User: The target is bacterial large ribosomal subunit protein uL13: MKSYMAKPNEVERKWYVVDAEGKTLGRLSSEIATILRGKNKPEFTPHVDTGDFVIVVNAEKVALTGKKLDQSFYTYHTGHPGGLRQVSFRRLLAEKPESLVYNAVKGMLPKTRLGRQMLTKLKVYAGPNHKHEAQQPEALELL

The starting minibinder is: NEDIVEFFQKADEDEEYASLLLMLLALMVAGDEEGTYQAMREYKLSEAQIEHFGEMFEDFHNQ

The predicted pose of the binder on its target:
């Protein structure tokens, strides 16, 4: 039995900065989702958003895998005539790096109002700088 | 959502899954909705995975 039940306006939230450079998309996103959900916190309460804020920097430098496939071209055949395609992960990142990270995390959160609220605590930046210095975010190293 | 987490974790470890992810992203950037869904069904993605990547497709194009 808990002696304390978290309320939305009583939850103390931290701000973390995560550097995406060299991290794989899957690991990065799953660990971010855990923090946003607050499952790592002792006051976790299923019907209250107890999660912390996460700032992601260098999203443009995230890796697809632990290998350097983001610098390689992949040739794919669609099975249609003239359907041969060549793509590199690095080129795709140049177009929408924030959306890639954002959507990977979104897919790992509940598809409820609470999950959408958790997602609002995620701030993603393509480059090394963010806009949240006033919140004194703590650097967080993900494995 | 375990199905999505499992897919991305497999893509981190398995080049076949990484190639599938890269192919889906390329199809989404190219705007090939039919090709995106066809690929997901050919590789037998779960309904939760298909829903997630369908939402990604919409986000890539409705910016």

How does it sit?

Advisor: Every structure and binding outcome here is computed, and none is measured. In binder helix 1, F8 nestles against target L25, G26, A104 and M108, while D12 bonds with T24 and R27. Helix 2 covers a greasy patch including target L64, F89 and L92. Helix 4 runs along target K96 to K111.

User: Binder L21 rests on target L64, and E51 grazes K111. Is L to E at position 21, with E to Q at 51, a predicted upgrade?

Advisor: No, a downgrade, with no reliable placement on the target. A charge beside L64 is probably costly, though either mutation could be responsible.

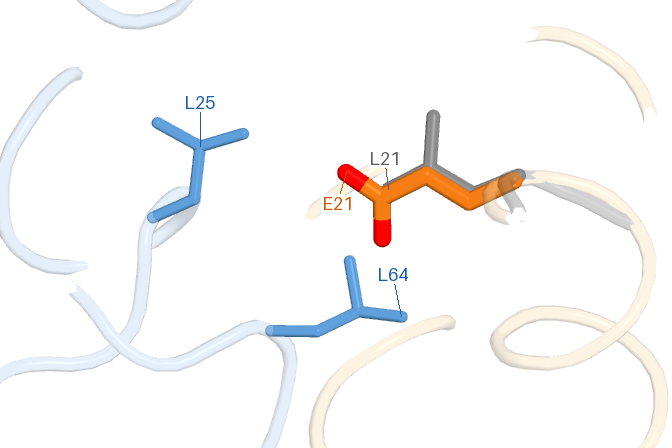
L to E at position 21, overlaid on the parent's pose near target L25 and L64, with the old side chain gray, the new orange and target residues blue. The close-ups each come from a single predicted structure, whose polar contacts are dashed; the description keeps to bonds found in a majority of the models.

User: F8 fills that site by target L25 and M108. What is the predicted binding consequence of F to L at position 8?

Advisor: Decline. The mutant finds no convincing pose. Leucine is still hydrophobic, so the site probably needs the broad phenyl ring.

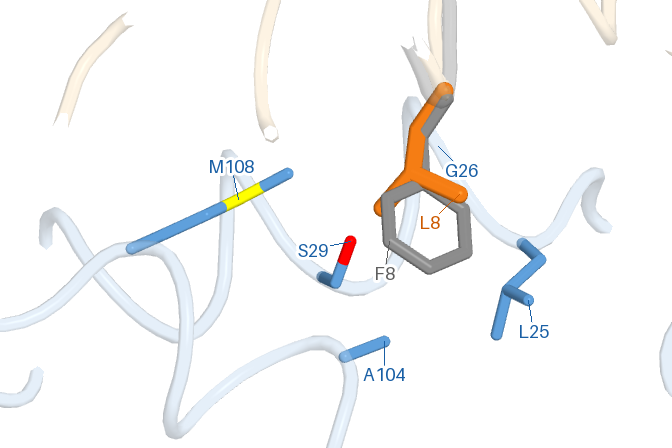
F to L at position 8, near target L25, G26, A104 and M108.

User: E51 skims target K111, and Q63 hydrogen-bonds to S99. Do E to L at position 51 and Q to G at 63 improve predicted recognition?

Advisor: No, recognition worsens, and the docking is uncertain. Glycine cannot make that side-chain bond, but its effect is inseparable from the lost charge at 51.

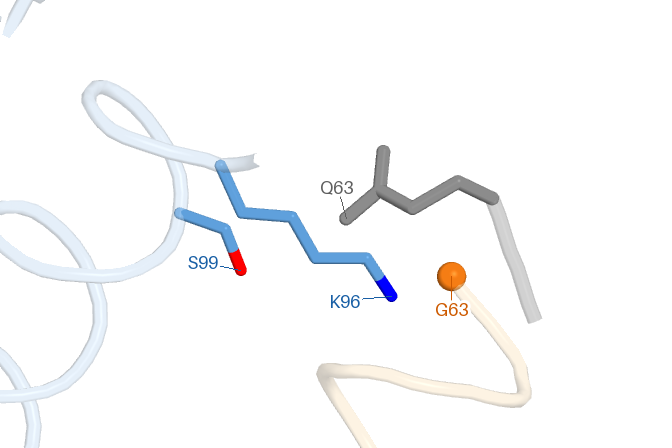
Q to G at position 63, near target K96 and S99.

User: M23 just brushes target Y76. Is M to E at position 23 a predicted upgrade?

Advisor: Yes, an upgrade, and this mutant becomes the parent sequence. E23 lies against target Y74, while binder L25 loses target L92. Glutamate may suit a partly exposed edge, though the contacts don't fully explain the gain.

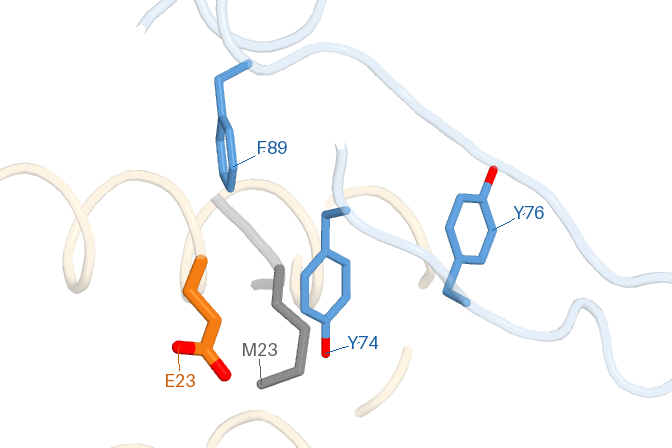
M to E at position 23, near target Y74, Y76 and F89.

User: D3 has no lasting contact, L21 meets target L64, and A30 grazes Y76. What is the forecast for D to E at position 3, L to F at 21 and A to L at 30?

Advisor: Decline, a large one. No dependable pose emerges. Enlarging two helix 2 residues may crowd this interface, but neither is tested alone.

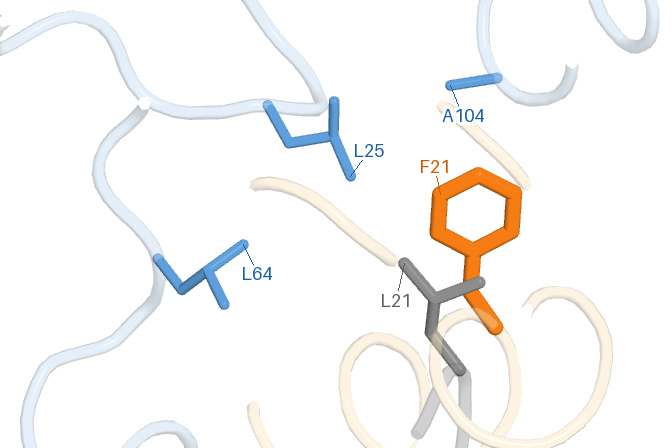
L to F at position 21, near target L25, L64 and A104.

User: D14 and L27 make no regular contact, unlike L21 on target L64. Do D to N at position 14, L to E at 21 and L to I at 27 improve predicted recognition?

Advisor: No, it worsens sharply, with no credible docking. Both mutants carrying E21 lose ground, suggesting that the L64 patch disfavors a carboxylate.

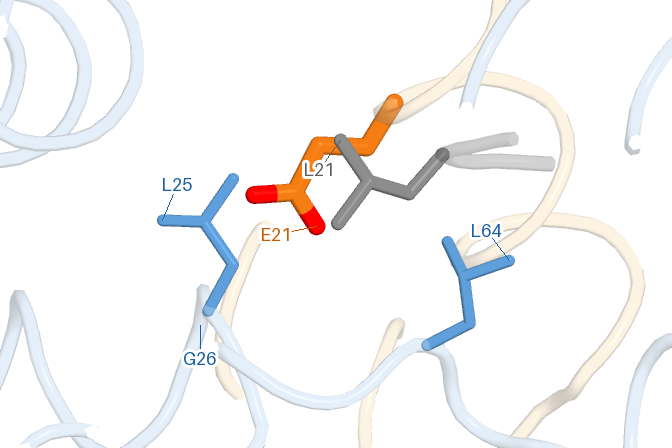
L to E at position 21, near target L25, G26 and L64.

User: E6 is free of the target, A30 skims Y76, and E55 forms a salt bridge with K111. Is E to D at position 6, with A to L at 30 and E to D at 55, a predicted upgrade?

Advisor: No, a large downgrade, leaving the placement unresolved. Aspartate favors helices less than glutamate and may fall short of K111, though L30 could also contribute.

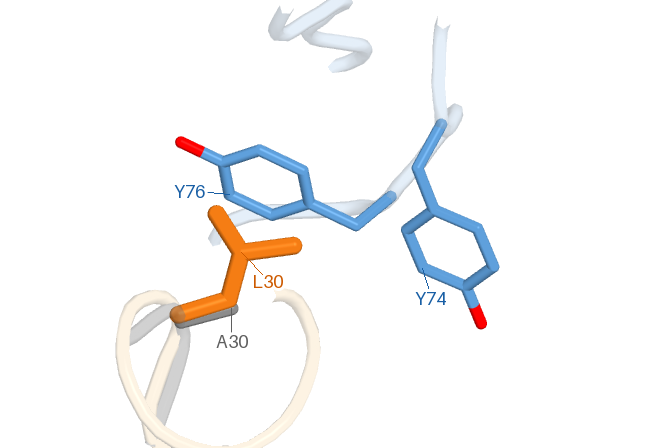
A to L at position 30, overlaid on the parent's pose near target Y74 and Y76.

User: D14 holds nothing, E55 pairs with target K111, and M56 leans on L100 and N103. How does modelled binding respond to D to Q at position 14, E to Y at 55 and M to Q at 56?

Advisor: Decline, and a steep one, without a trustworthy pose. Giving up both a charge pair and a greasy contact plausibly loosens helix 4.

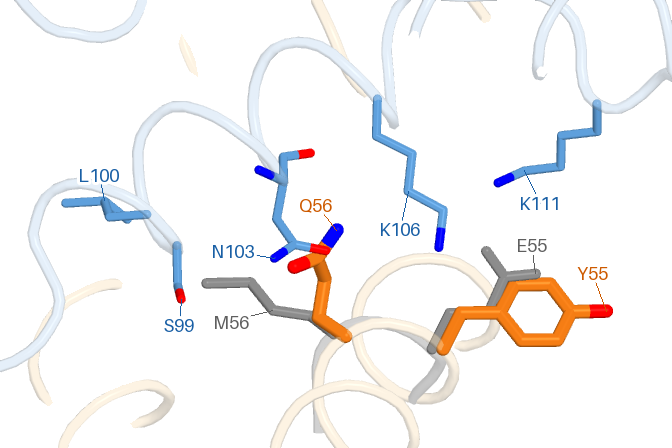
M to Q at position 56 and E to Y at 55, overlaid on the parent's pose near target L100, N103 and K111.

User: L22 touches target L64 and F89, binder L25 touches L100, and D14 is unengaged. Do D to L at position 14, L to R at 22 and L to Q at 25 improve predicted recognition?

Advisor: No, it gets far worse, and the binder has no clear seat. Polar groups probably shed water here without finding partners on the hydrophobic patch.

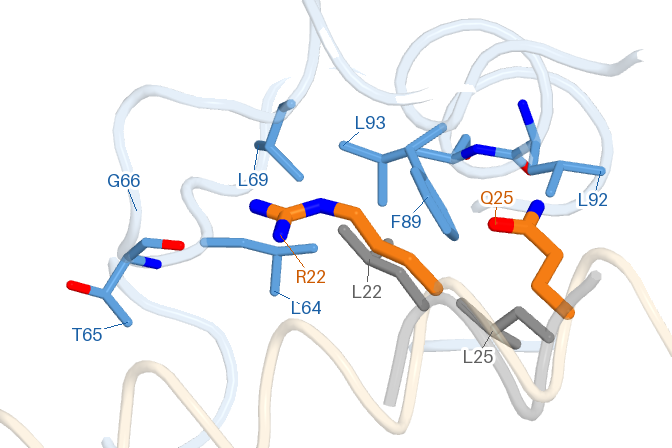
L to R at position 22 and L to Q at 25, overlaid on the parent's pose near target L64, F89 and L92.

User: D12 hydrogen-bonds to target T24 and the backbone of G26 and R27. Is D to E at position 12 a predicted upgrade?

Advisor: No, a downgrade, with the pose in doubt. The charge is unchanged, so in this parent sequence the extra length may misalign those bonds.

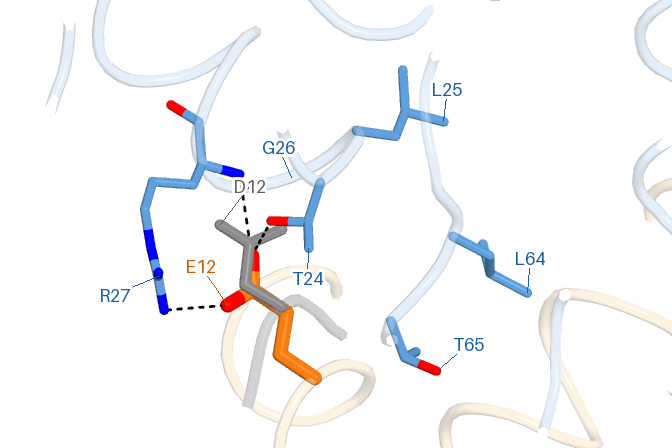
D to E at position 12, near target T24, G26 and R27.

User: V29 meets target L92, H52 touches G107 and bonds to the N103 backbone, and F60 contacts K96 and S99. What verdict describes predicted binding with V to A at position 29, H to F at 52 and F to I at 60?

Advisor: Improvement, and all three carry forward. A29 keeps L92 and adds a backbone hydrogen bond to R91. F52 spreads over N103, A104 and G107, while I60 reaches L92 and retains K96. Closer nonpolar fit may explain it, with the credit shared.

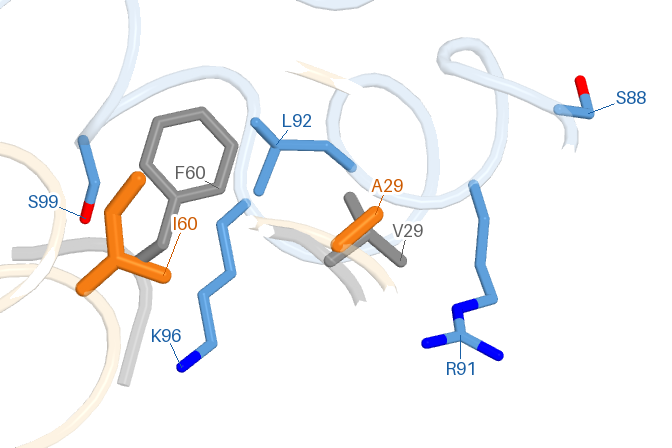
F to I at position 60 and V to A at 29, with the old binder overlaid on the new pose near target R91, L92 and K96.

User: F8 covers target L25, G26 and M108, I60 meets L92 and K96, and Q63 bonds to S99. Do F to Y at position 8, I to H at 60 and Q to R at 63 improve predicted recognition?

Advisor: No, it worsens. The binder shifts, Y8 trades G26 for A104, and H60 and R63 disengage. Releasing the end of helix 4 may matter as much as the added hydroxyl.

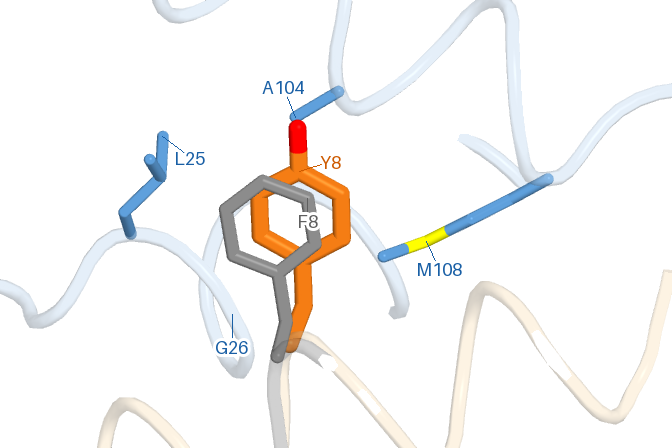
F to Y at position 8, near target L25, G26, A104 and M108.

User: N1 shares a backbone hydrogen bond with target M108, and L21 now only brushes L64 and T65. Is N to P at position 1, with L to F at 21, a predicted upgrade?

Advisor: Yes, an upgrade, giving a new parent sequence. P1 rests on M108, and F21 spans target L25 and L64, probably filling space that leucine leaves. Binder D59 gains a hydrogen bond to N103, while E51 loses a salt bridge to K111. F21 also appears in an earlier losing mutant, so context seems to matter.

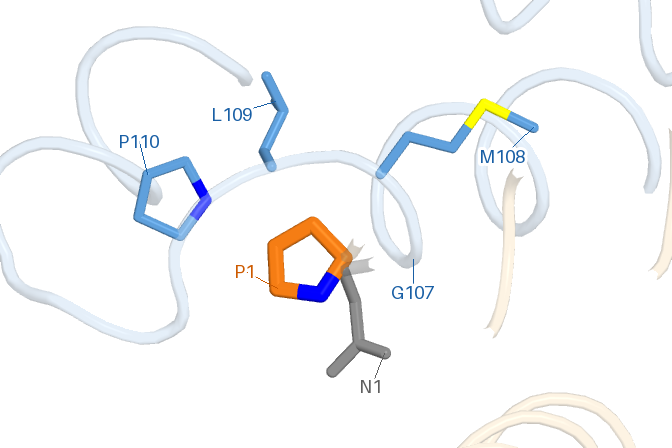
N to P at position 1, near target G107, M108 and P110.

User: F8 sits against target L25, G26, A104 and M108, E15 grazes K67, and M56 touches N103. What is expected for binding with F to I at position 8, E to R at 15 and M to V at 56?

Advisor: Decline, a severe one, with no settled pose. Isoleucine may underfill the F8 site as leucine seems to, and arginine could repel K67.

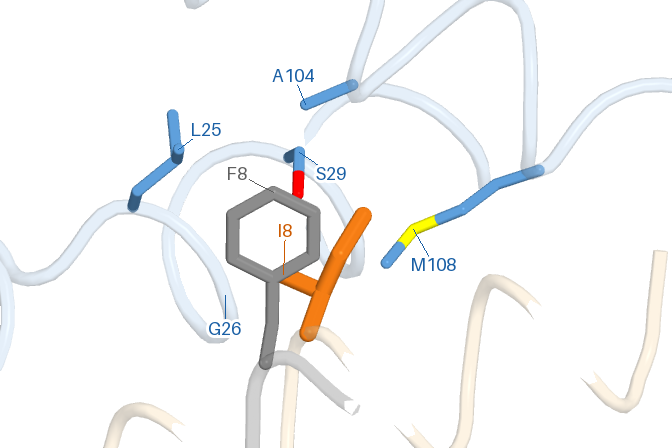
F to I at position 8, near target L25, G26, A104 and M108.

User: E13's backbone bonds to target K67, F21 bridges L25 and L64, and Q63 is now unattached. Do E to R at position 13, F to L at 21 and Q to F at 63 improve predicted recognition?

Advisor: No, it worsens. R13 lets go, L21 keeps only L64, and F63 hardly reaches K96. That fits a preference for phenylalanine at 21 without isolating it.

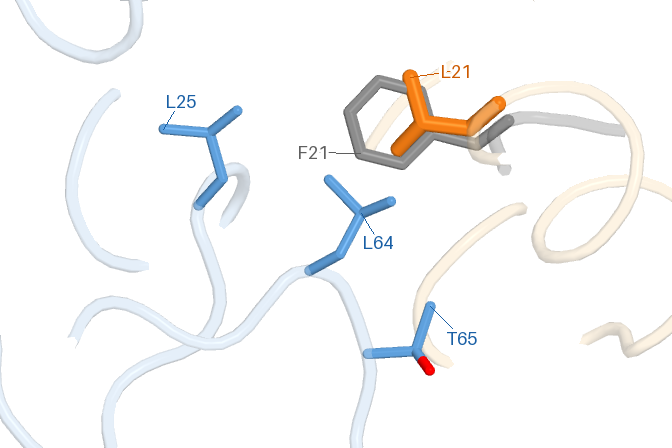
F to L at position 21, near target L25, L64 and T65.

User: D12 bonds to target T24 and the G66 backbone, A30 touches Y76, and T36 stays clear. Is D to E at position 12, with A to L at 30 and T to M at 36, a predicted upgrade?

Advisor: Yes, a large upgrade, and all three join the parent sequence. E12 keeps T24, forms a salt bridge with R27 and bonds through its backbone to K67. L30 lies across Y74, Y76 and V87, while M36 remains off the interface. Helix 2 adds further contacts with Y74, R91 and L92, though F21 loses target L25. E12 and L30 both fare poorly earlier, so the intervening mutations, or this combination, may let longer side chains fit.

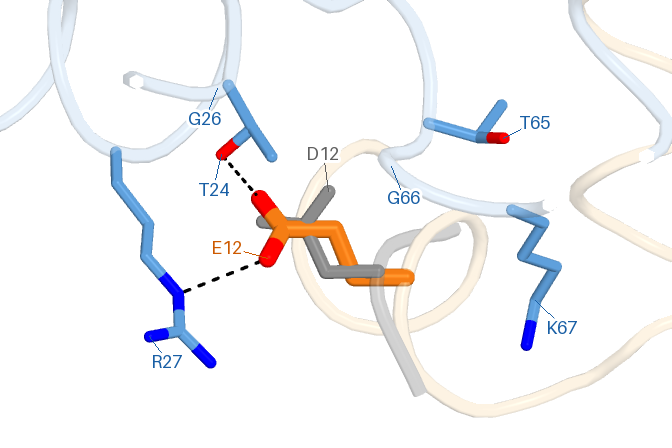
D to E at position 12, near target T24, R27, G66 and K67.

User: D14 lightly touches target K67. What is the predicted binding consequence of D to E at position 14?

Advisor: None. E14 makes no lasting contact, so this loop position probably contributes little. The parent sequence keeps D14.

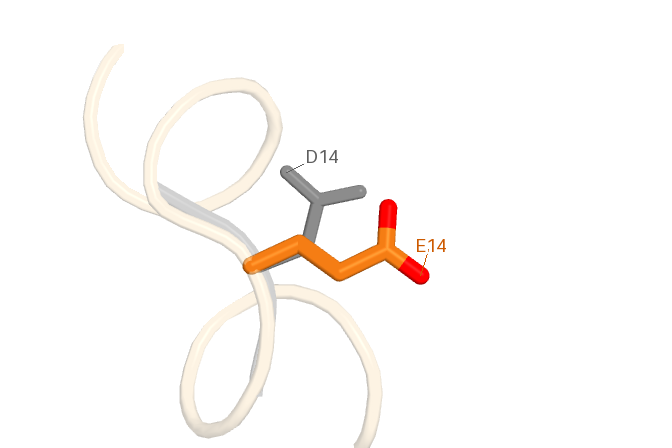
D to E at position 14, with no target residue near enough to draw.

User: F8 meets target L25, G26 and M108, and L22 sits among L64, T65, L69, D70 and F89. Do F to M at position 8 and L to K at 22 improve predicted recognition?

Advisor: No, it worsens greatly, and the pose moves. M8 loses target L25. K22 touches F73 and bonds to the backbone of L69, D70 and S72, while binder E23 leaves Y74 for R85. The new polar bonds apparently cannot replace the lost hydrophobic fit.

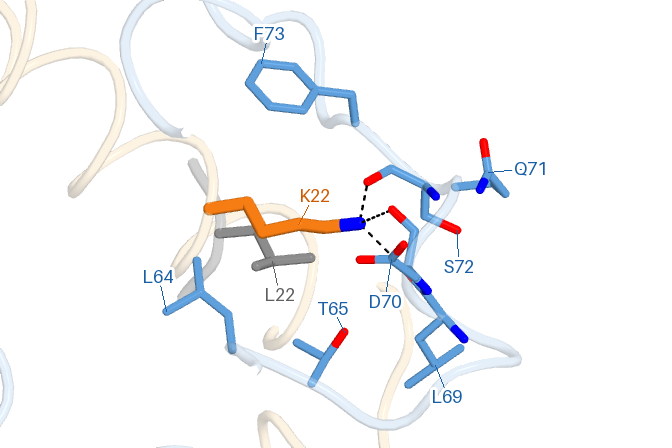
L to K at position 22, near target L64, L69, D70, S72 and F73.

User: Which design comes out best, and what does this target want?

Advisor: The best is the parent sequence that gains E12, L30 and M36, predicted to bind far better than the start, with a confidently modelled interface: PEDIVEFFQKAEEDEEYASLFLELLALMALGDEEGMYQAMREYKLSEAQIEFFGEMFEDIHNQ

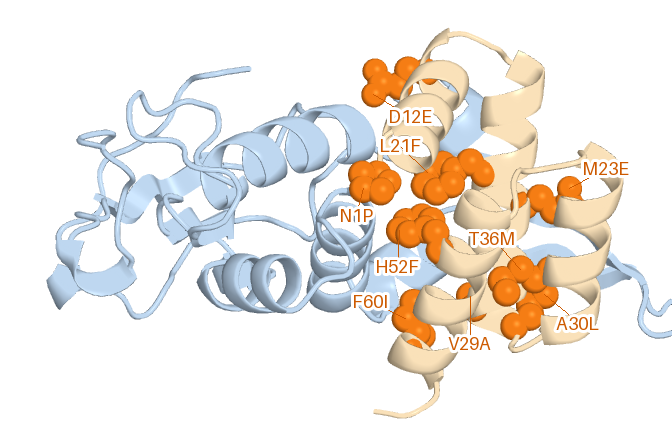
The final complex, with the target pale blue, the binder pale orange and side chains that differ from the start as orange spheres.

The predictions favor phenylalanine at binder position 8, against target L25, G26 and M108. Every replacement tried loses ground, though only leucine is tested alone. They favor a hydrophobic helix 2, with F21, L22 and L25 around target L64, a small A29 by R91 and L92, and L30 over Y74, Y76 and V87. On helix 4, they favor nonpolar F52, M56 and I60 along the target surface from L92 to G107.

The favored charges lie around these patches: binder E12 at target T24 and R27, E23 beside Y74, and E55 paired with K111. The predictions argue against charged or polar residues at 21, 22 and 25, and against giving up E55 or M56, although that evidence comes from combined mutations. Longer side chains at 12, 21 and 30 are favored only in some backgrounds, so each needs judging alongside the rest of the interface.